Designing a minibinder against an Xre family transcriptional regulator

A methionine at the start of a target helix anchored this site, met in the starting design by both a loop and a helix of the binder. The target was a DNA-binding Xre family transcriptional regulator from Pseudonocardiaceae, possibly a single domain of it, and the binder was an 84-residue miniprotein. All structures and outcomes described here were computed by prediction, and none was measured in a laboratory.

Target sequence: MQIEWRLRKVMASRDIWSATELRELLMQRVGFEISLQSVSDLVKKQPVQVKMATLQALCTTLQCTPNELFGIDTPRDVSLVEPDDAKSRDET

Starting design: SDDEDDDADNGDVYVNKPFAILLVAFERRLVEARRTGLEEETRRAYVEALARVARAEGMSPAQEKKNRRAMWNFIVRMVKAMSQ

The predicted pose of the binder on its target:
Amino acid sequence: MQIEWRLRKVMASRDIWSATELRELLMQRVGFEISLQSVSDLVKKQPVQVKMATLQALCTTLQCTPNELFGIDTPRDVSLVEPDDAKSRDET
Amino acid sequence: SDDEDDDADNGDVYVNKPFAILLVAFERRLVEARRTGLEEETRRAYVEALARVARAEGMSPAQEKKNRRAMWNFIVRMVKAMSQ
């Protein structure tokens, strides 16, 4: 399952509404150089994976945590042992 | 002496969903561990969980070492920033 990416939600809560603005803040606050196209992709898409450096820059710039960006409901699954959904549903 | 362990292949480290779950889970646990004096136990649990996920993702030992180093440095920075 892909990462549930909440970057736009975090941006909106900080009154940031465009990829251009986010790119400027990444450079201004962290010195993180990234193309506008790459930032636009981060804002508009659901990534399969994210570079660690990009994630760190986002968290620092937006003053947020990975929990706010990833949309993970319950971090109790640190061992990756999740019960299968063994409920037999009578489906068609 | 200076950091001598930066000679890895310099490739990017990526966070996919299994590793994102670990980041979220252990960020919270490390914050709590600082208040309760369990930071070393929590660090050990994080390293063990990283190894498990790395094996499940099919990483080579070299990839696992590089990934563990990057994941640890990231979470330490995040916890340090929150204590500021």
């Amino acid at each position: 399952m892909q990462i549930e990416w909440r970057l736009r939600k975090v941006m909106a809560s900080r009154d940031i509404w465009s990829a251009t603005e986010l790119r400027e803040l990444l450079m201004q606050r962290v010195g993180f150089e990234i193309s506008l196209q790459s930032v636009s992709d981060l804002v508009k898409k659901q990534p399969v994976q994210v570079k660690m450096a990009t994630l760190q820059a986002l968290c620092t710039t937006l003053q947020c945590t990975p929990n706010e960006l990833f949309g993970i409901d319950t971090p109790r699954d640190v061992s990756l042992v999740e019960p299968d959904d063994a409920k037999s549903r009578d489906e068609t | 002496s200076d950091d001598e362990d930066d000679d890895a292949d310099n490739g990017d480290v990526y966070v996919n969903k299994p590793f994102a779950i670990l980041l979220v889970a252990f960020e919270r646990r490390l914050v709590e561990a600082r208040r309760t004096g369990l930071e070393e136990e929590t660090r050990r649990a994080y390293v063990e969980a990283l190894a498990r996920v790395a094996r499940a993702e099919g990483m080579s030992p070299a990839q696992e070492k590089k990934n563990r180093r990057a994941m640890w440095n990231f979470i330490v920075r995040m916890v340090k920033a929150m204590s500021q």

That methionine was target M52. The binder's loop lay alongside it, with V13 and V15 making backbone hydrogen bonds to target M52 and V50. Binder helix 1 crossed target F70, I72 and the stretch from T65 to N67, while helix 3 set F74 against target M52, L55, Q56 and P66. Each variant was made from the best design so far, called the working design.

1. With E48→R, the binder's predicted association with the target improved. Neither side chain at this helix 2 position held a steady target contact. Elsewhere, binder R77 gained a hydrogen bond to target Q56, and binder E27 eased away from target T65. Reversing a charge on this acid-rich binder may have helped indirectly, but the contacts did not establish a cause. The change was carried forward.

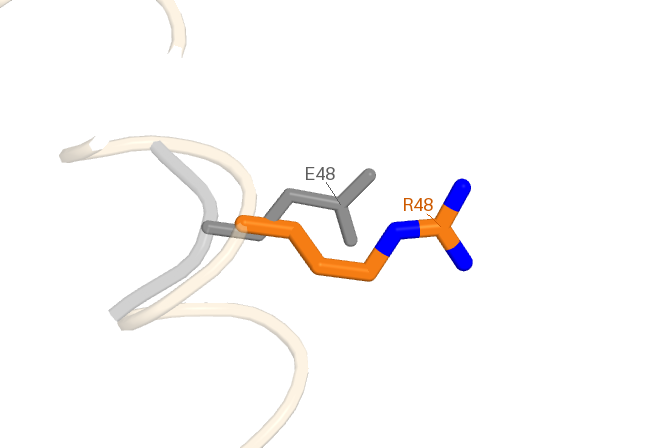
E48→R, with no target residue near enough to draw; in the close-ups, the old side chain is gray, the new one orange and target residues blue. In every panel, a dashed line is a polar contact in that particular model; some don't hold up in repeat predictions, and the text doesn't count them.

2. E40→R, compared with the working design, was predicted to preserve affinity. This was another charge reversal in helix 2, again without steady target contact before or after. The hydrogen bond from binder R77 to target Q56 disappeared at no evident cost. The change was not kept.

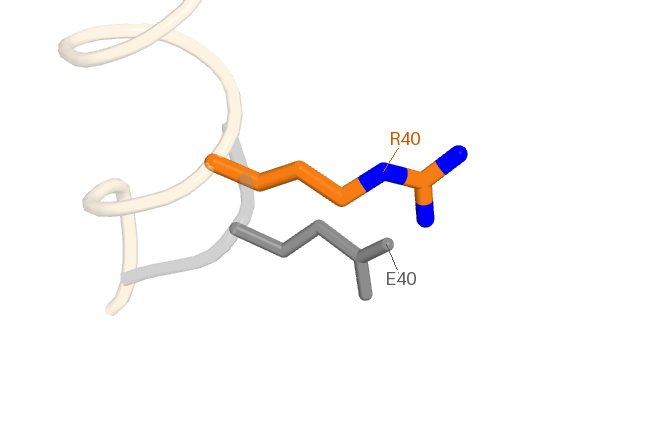
E40→R, with no target residue close enough to be drawn.

3. Between the working design and V15→M + A20→V + F74→T, the prediction favored the working design by a wide margin. The variant could not be placed reliably on the target. In the binder, V15 had paired with the backbone of target V50 and rested on target M52, A20 had sat against target F70, and F74 had covered the patch from target M52 to P66. Enlarging two closely fitted side chains while removing an aromatic ring could have spoiled the fit in several ways, and no single change could be blamed.

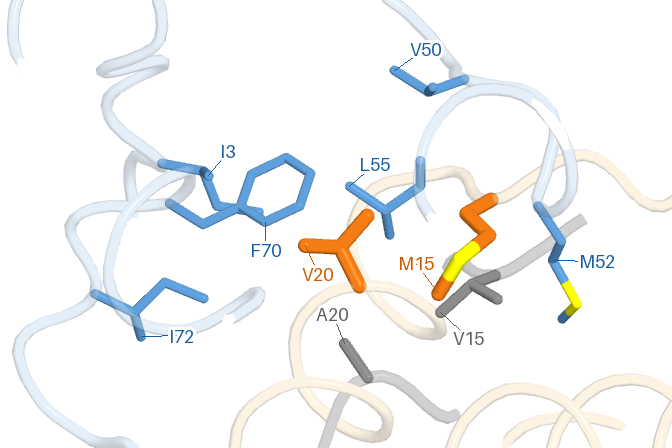
V15→M and A20→V, shown with target I3, V50, M52, L55, F70 and I72.

4. L23→V was likely neutral for binding, according to the prediction. In helix 1, the leucine had only grazed target M52 and L55, whereas the valine settled against target P66. Binder V15 also gained contact with target L55, and binder M82 with target T65. Either aliphatic side chain seemed to serve, and leucine stayed.

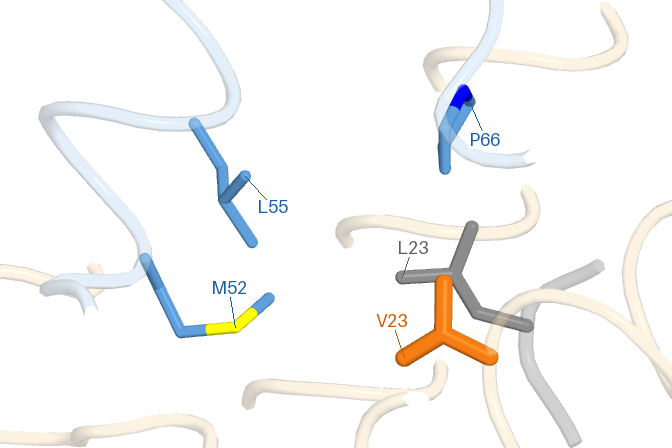
L23→V, shown with target M52, L55 and P66.

5. F26→A + R28→Q + A70→S was a predicted regression from the working design. All three binder positions were peripheral: 26 went from no steady contact to brushing target L80, 28 stayed in faint contact with target N67 and began to graze P75, and 70 still skimmed target M52. Binder E27 and R29 even gained packing on target T65 and L80, respectively. The contacts did not explain the decline, though losing the bulk of F26 might have weakened the binder's own fold.

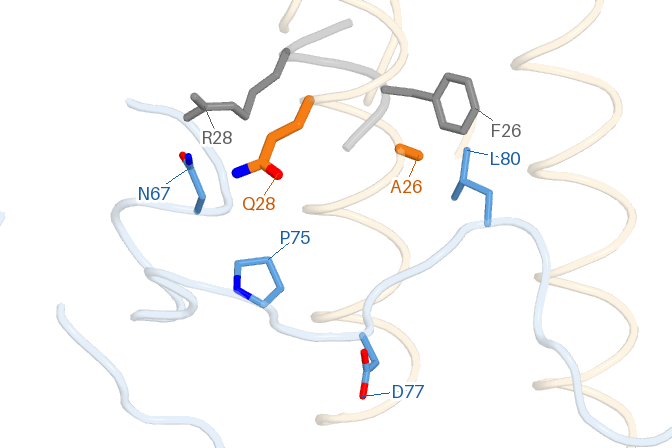
R28→Q and F26→A, shown with target N67, P75, D77 and L80.

6. With A20→R + L22→F + E27→Q, the modelled association deteriorated sharply, and no dependable pose emerged. Of these helix 1 residues, A20 had lain against target F70, L22 had made no steady contact, and E27 had just reached target T65. A long, charged arginine in the space of an alanine was a plausible source of trouble, but its effect was not separated from the others.

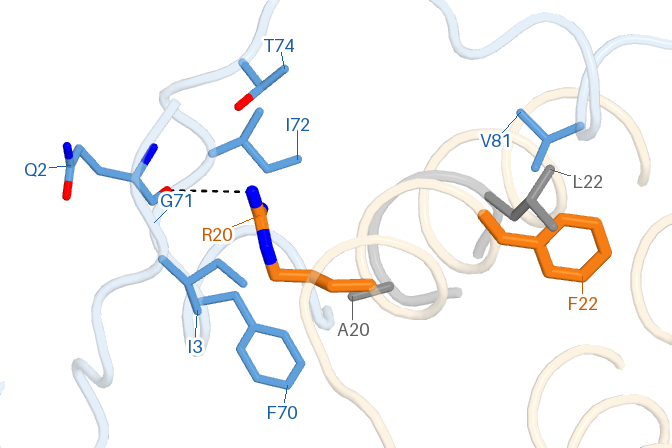
A20→R and L22→F, shown with nearby target residues including I3, F70, I72 and V81.

7. A20→K was predicted to reduce affinity relative to the working design. The lysine kept the alanine's contact with target F70, reached target I3, and hydrogen-bonded to the backbone of target P47 and V48. Binder K17 and I21 made new contacts with target M1, and binder E27 bonded to target T65. These additions did not translate into a better design, perhaps because fitting a long, charged side chain into a largely nonpolar spot cost more than they returned. Alanine stayed.

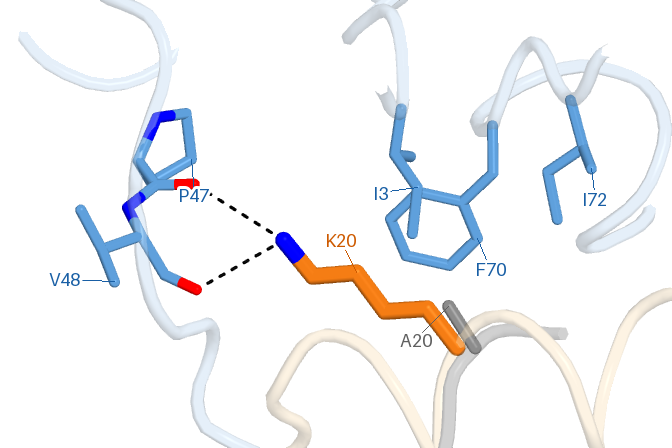
A20→K, shown with target I3, P47, V48, F70 and I72.

8. Of the working design and the F74→P variant, the better predicted binder was the working design. The phenylalanine had spanned target M52, L55, Q56 and P66, while the proline retained only M52. The pose shifted: binder V15 met target F70, binder E27 engaged target T65, and binder R77 lost its bond to target Q56. The loss of a broad nonpolar surface probably mattered, and proline may also have distorted helix 3.

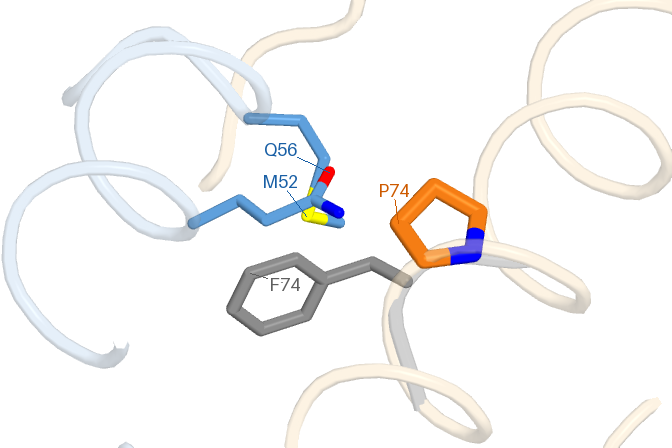
F74→P, with the old binder laid onto the new pose, shown with target M52 and Q56.

9. Y14→H was expected to be neutral for binding. In the binder's loop, histidine lay against target Q49 and K51 just as tyrosine had, suggesting that either flat ring could fill this role. The bond from binder R77 to target Q56 again vanished without a penalty. Tyrosine was retained.

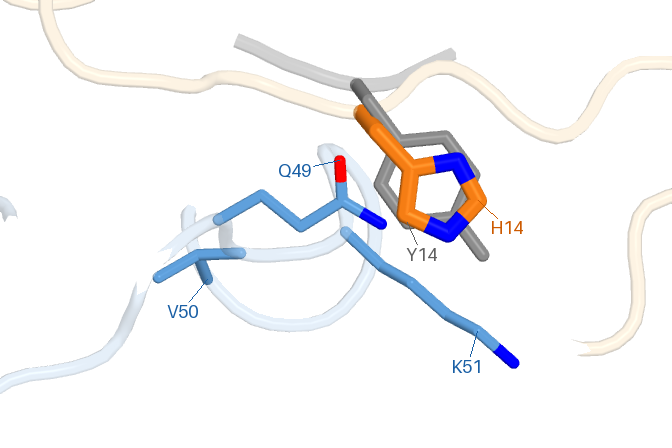
Y14→H, shown with target Q49, V50 and K51.

10. R77→I was a step back from the working design in predicted binding. From helix 3, the arginine had hydrogen-bonded to target Q56, which the shorter, nonpolar isoleucine hardly reached. Since variants 2 and 9 had lost that bond harmlessly, the arginine's length, charge or better helix-forming tendency may have counted more than the bond itself. Arginine stayed.

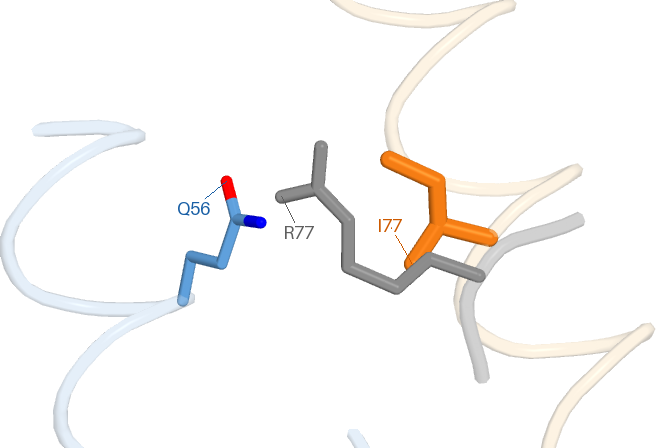
R77→I, shown with target Q56.

11. With V13→K, the computed association fell away drastically, leaving no credible placement for the binder. This loop valine had both packed against target M52 and hydrogen-bonded to its backbone. Lysine could in principle make the same backbone bond, so the side chain was the likely cause. Valine favors an extended backbone and offers a compact nonpolar surface, whereas lysine would bring a flexible, positive side chain close to target K51.

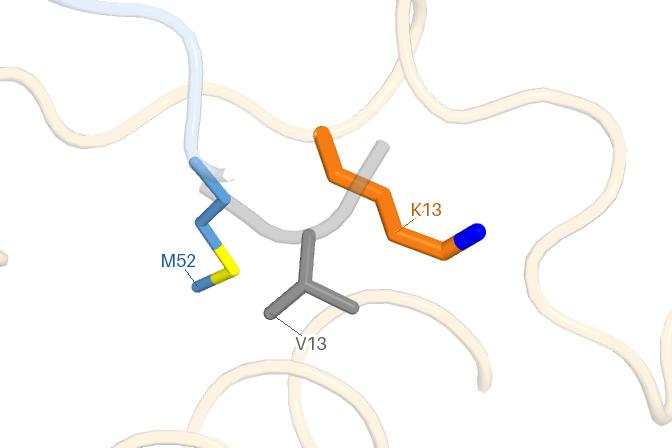
V13→K, shown with target M52.

12. E27→F, compared with the working design, was predicted to enhance affinity. The glutamate in helix 1 had made only glancing contact with target T65, but the phenylalanine lay against both T65 and P66. Binder D12 also gained packing on target K51. An aromatic face pairs well with a proline ring and a threonine methyl group, which probably explained the gain. The change was carried forward.

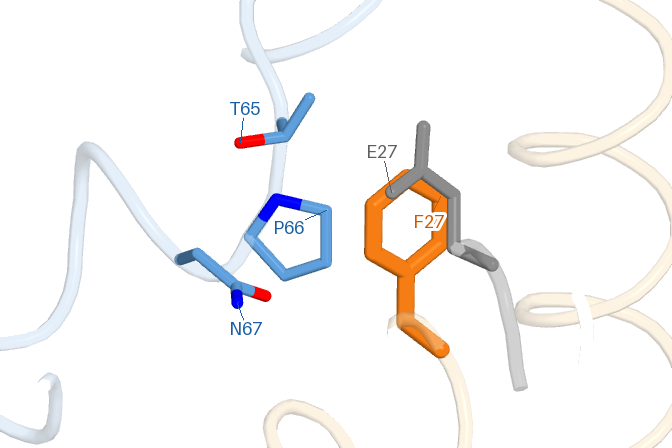
E27→F, shown with target T65, P66 and N67.

13. Between the working design and K17→E + E40→R + M78→N, the variant was by far the better predicted binder. In helix 1, K17 had rested on target M1, whereas E17 packed against target I3 and hydrogen-bonded to its backbone, as a carboxylate can with an exposed amide. In helix 3, N78 gave up the methionine's contact with target C59, kept P66 and hydrogen-bonded to Q56. Binder position 40 remained out of steady contact. Helix 1 also resettled: I21 moved from target I72 and V81 to I3, L22 left target V81, L23 met target P66, and V24 gained a backbone hydrogen bond with target N67. E40→R had been neutral alone in an earlier background, which pointed toward the new polar contacts, but neither of those changes was tested separately. All three were carried forward.

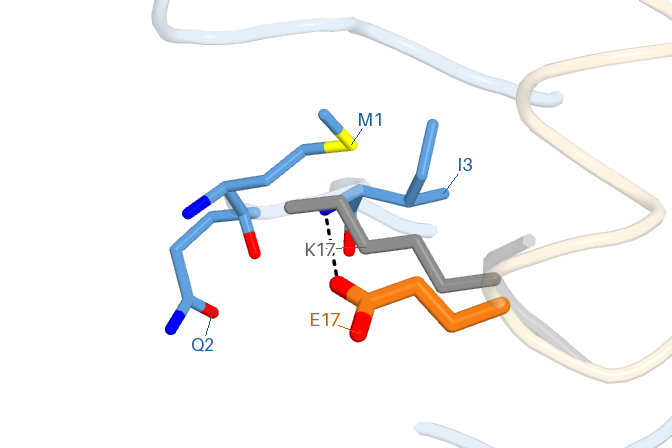
K17→E, shown with target M1, Q2 and I3.

14. M82→A was likely neutral for predicted binding. Near the end of helix 3, the methionine had leaned on target T65, and the alanine scarcely reached it. This edge contact therefore seemed dispensable, although the working design kept its methionine.

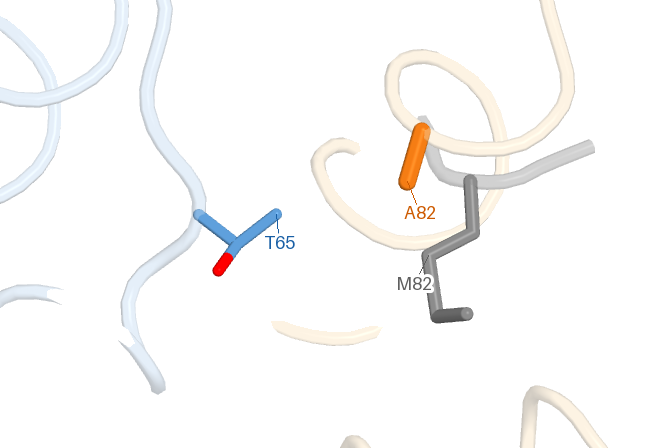
M82→A, shown with target T65.

15. F27→I + E41→L + F74→T was a large predicted regression from the working design. Binder I27 still met target P66 and N67 but lost T65, and binder position 41 had no steady contact either way. Binder T74 kept only target M52, abandoning L55, Q56 and P66. Binder V15 also left target L55, and binder E17 lost its bond to target I3. Removing both aromatic rings probably left the nonpolar patch poorly covered, in keeping with variants 8 and 12, though the individual costs were unknown.

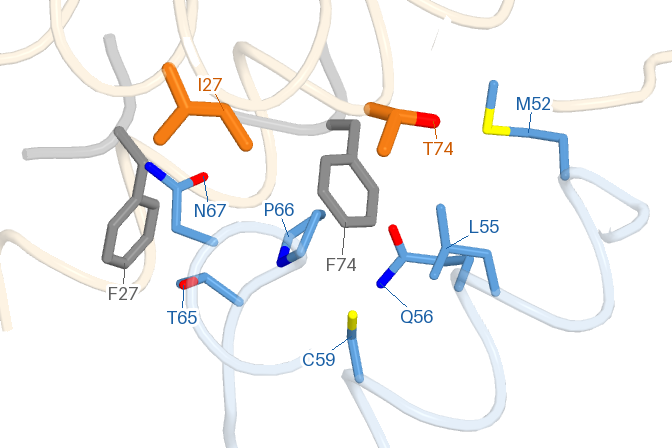
F74→T and F27→I, shown with target M52, L55, Q56, C59, T65, P66 and N67.

16. With R29→E, the predicted association held. The arginine in helix 1 had only brushed target E82, and the glutamate made no steady contact. The opposite charges had apparently been too loosely paired to matter. The change was not adopted.

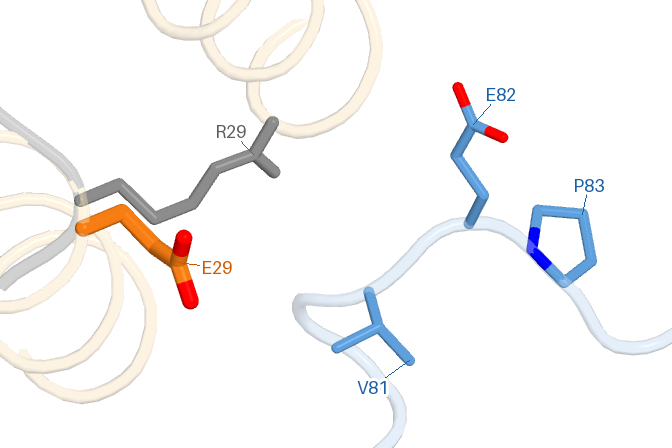
R29→E, shown with target V81, E82 and P83.

17. E41→D was expected to preserve the working design's affinity. The change shortened a helix 2 side chain while keeping its charge, and neither form engaged the target steadily. Glutamate stayed.

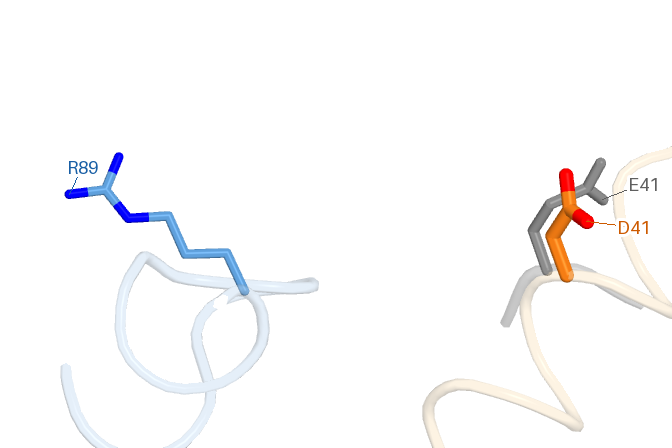
E41→D, shown with target R89.

The best design overall was variant 13, which differed from the start by K17→E + E27→F + E40→R + E48→R + M78→N. It was predicted to bind far better than the starting design, with a confidently modelled interface in which binder R48 also rested against target R89.

Final design: SDDEDDDADNGDVYVNEPFAILLVAFFRRLVEARRTGLERETRRAYVRALARVARAEGMSPAQEKKNRRAMWNFIVRNVKAMSQ

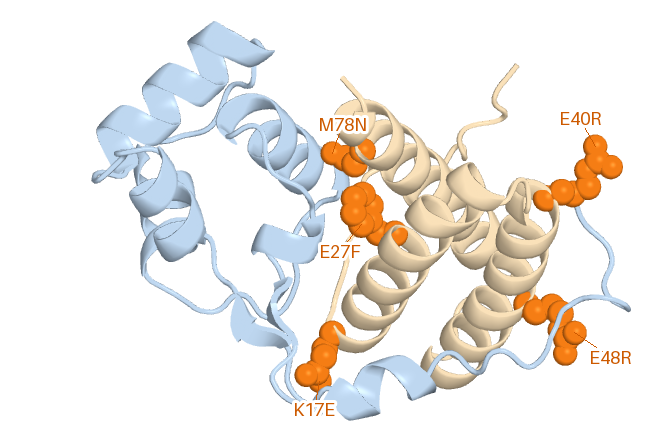
The whole final complex, with the target pale blue, the binder pale orange and side chains that differ from the start as orange spheres.

For this target, the predictions favored a binder loop paired backbone to backbone with target V50 and M52, with compact nonpolar side chains at 13 and 15 and a ring at 14. They favored phenylalanine at binder 74, over target M52, L55, Q56 and P66, and at binder 27, over target T65 and P66. Binder 20 did best as a small alanine against target F70, with I21 and V24 covering target I3, F70 and I72. Around this nonpolar center, the favored design placed E17 at the backbone of target I3 and N78 at target Q56, changes supported only in combination. Arginine was preferred at binder 77 and, for less clear reasons, at 48. Binder positions 23, 29, 40, 41 and 82 tolerated the single changes tried. The predictions argued against lysine at 13, long basic side chains at 20, isoleucine at 77 and giving up the aromatic ring at 74.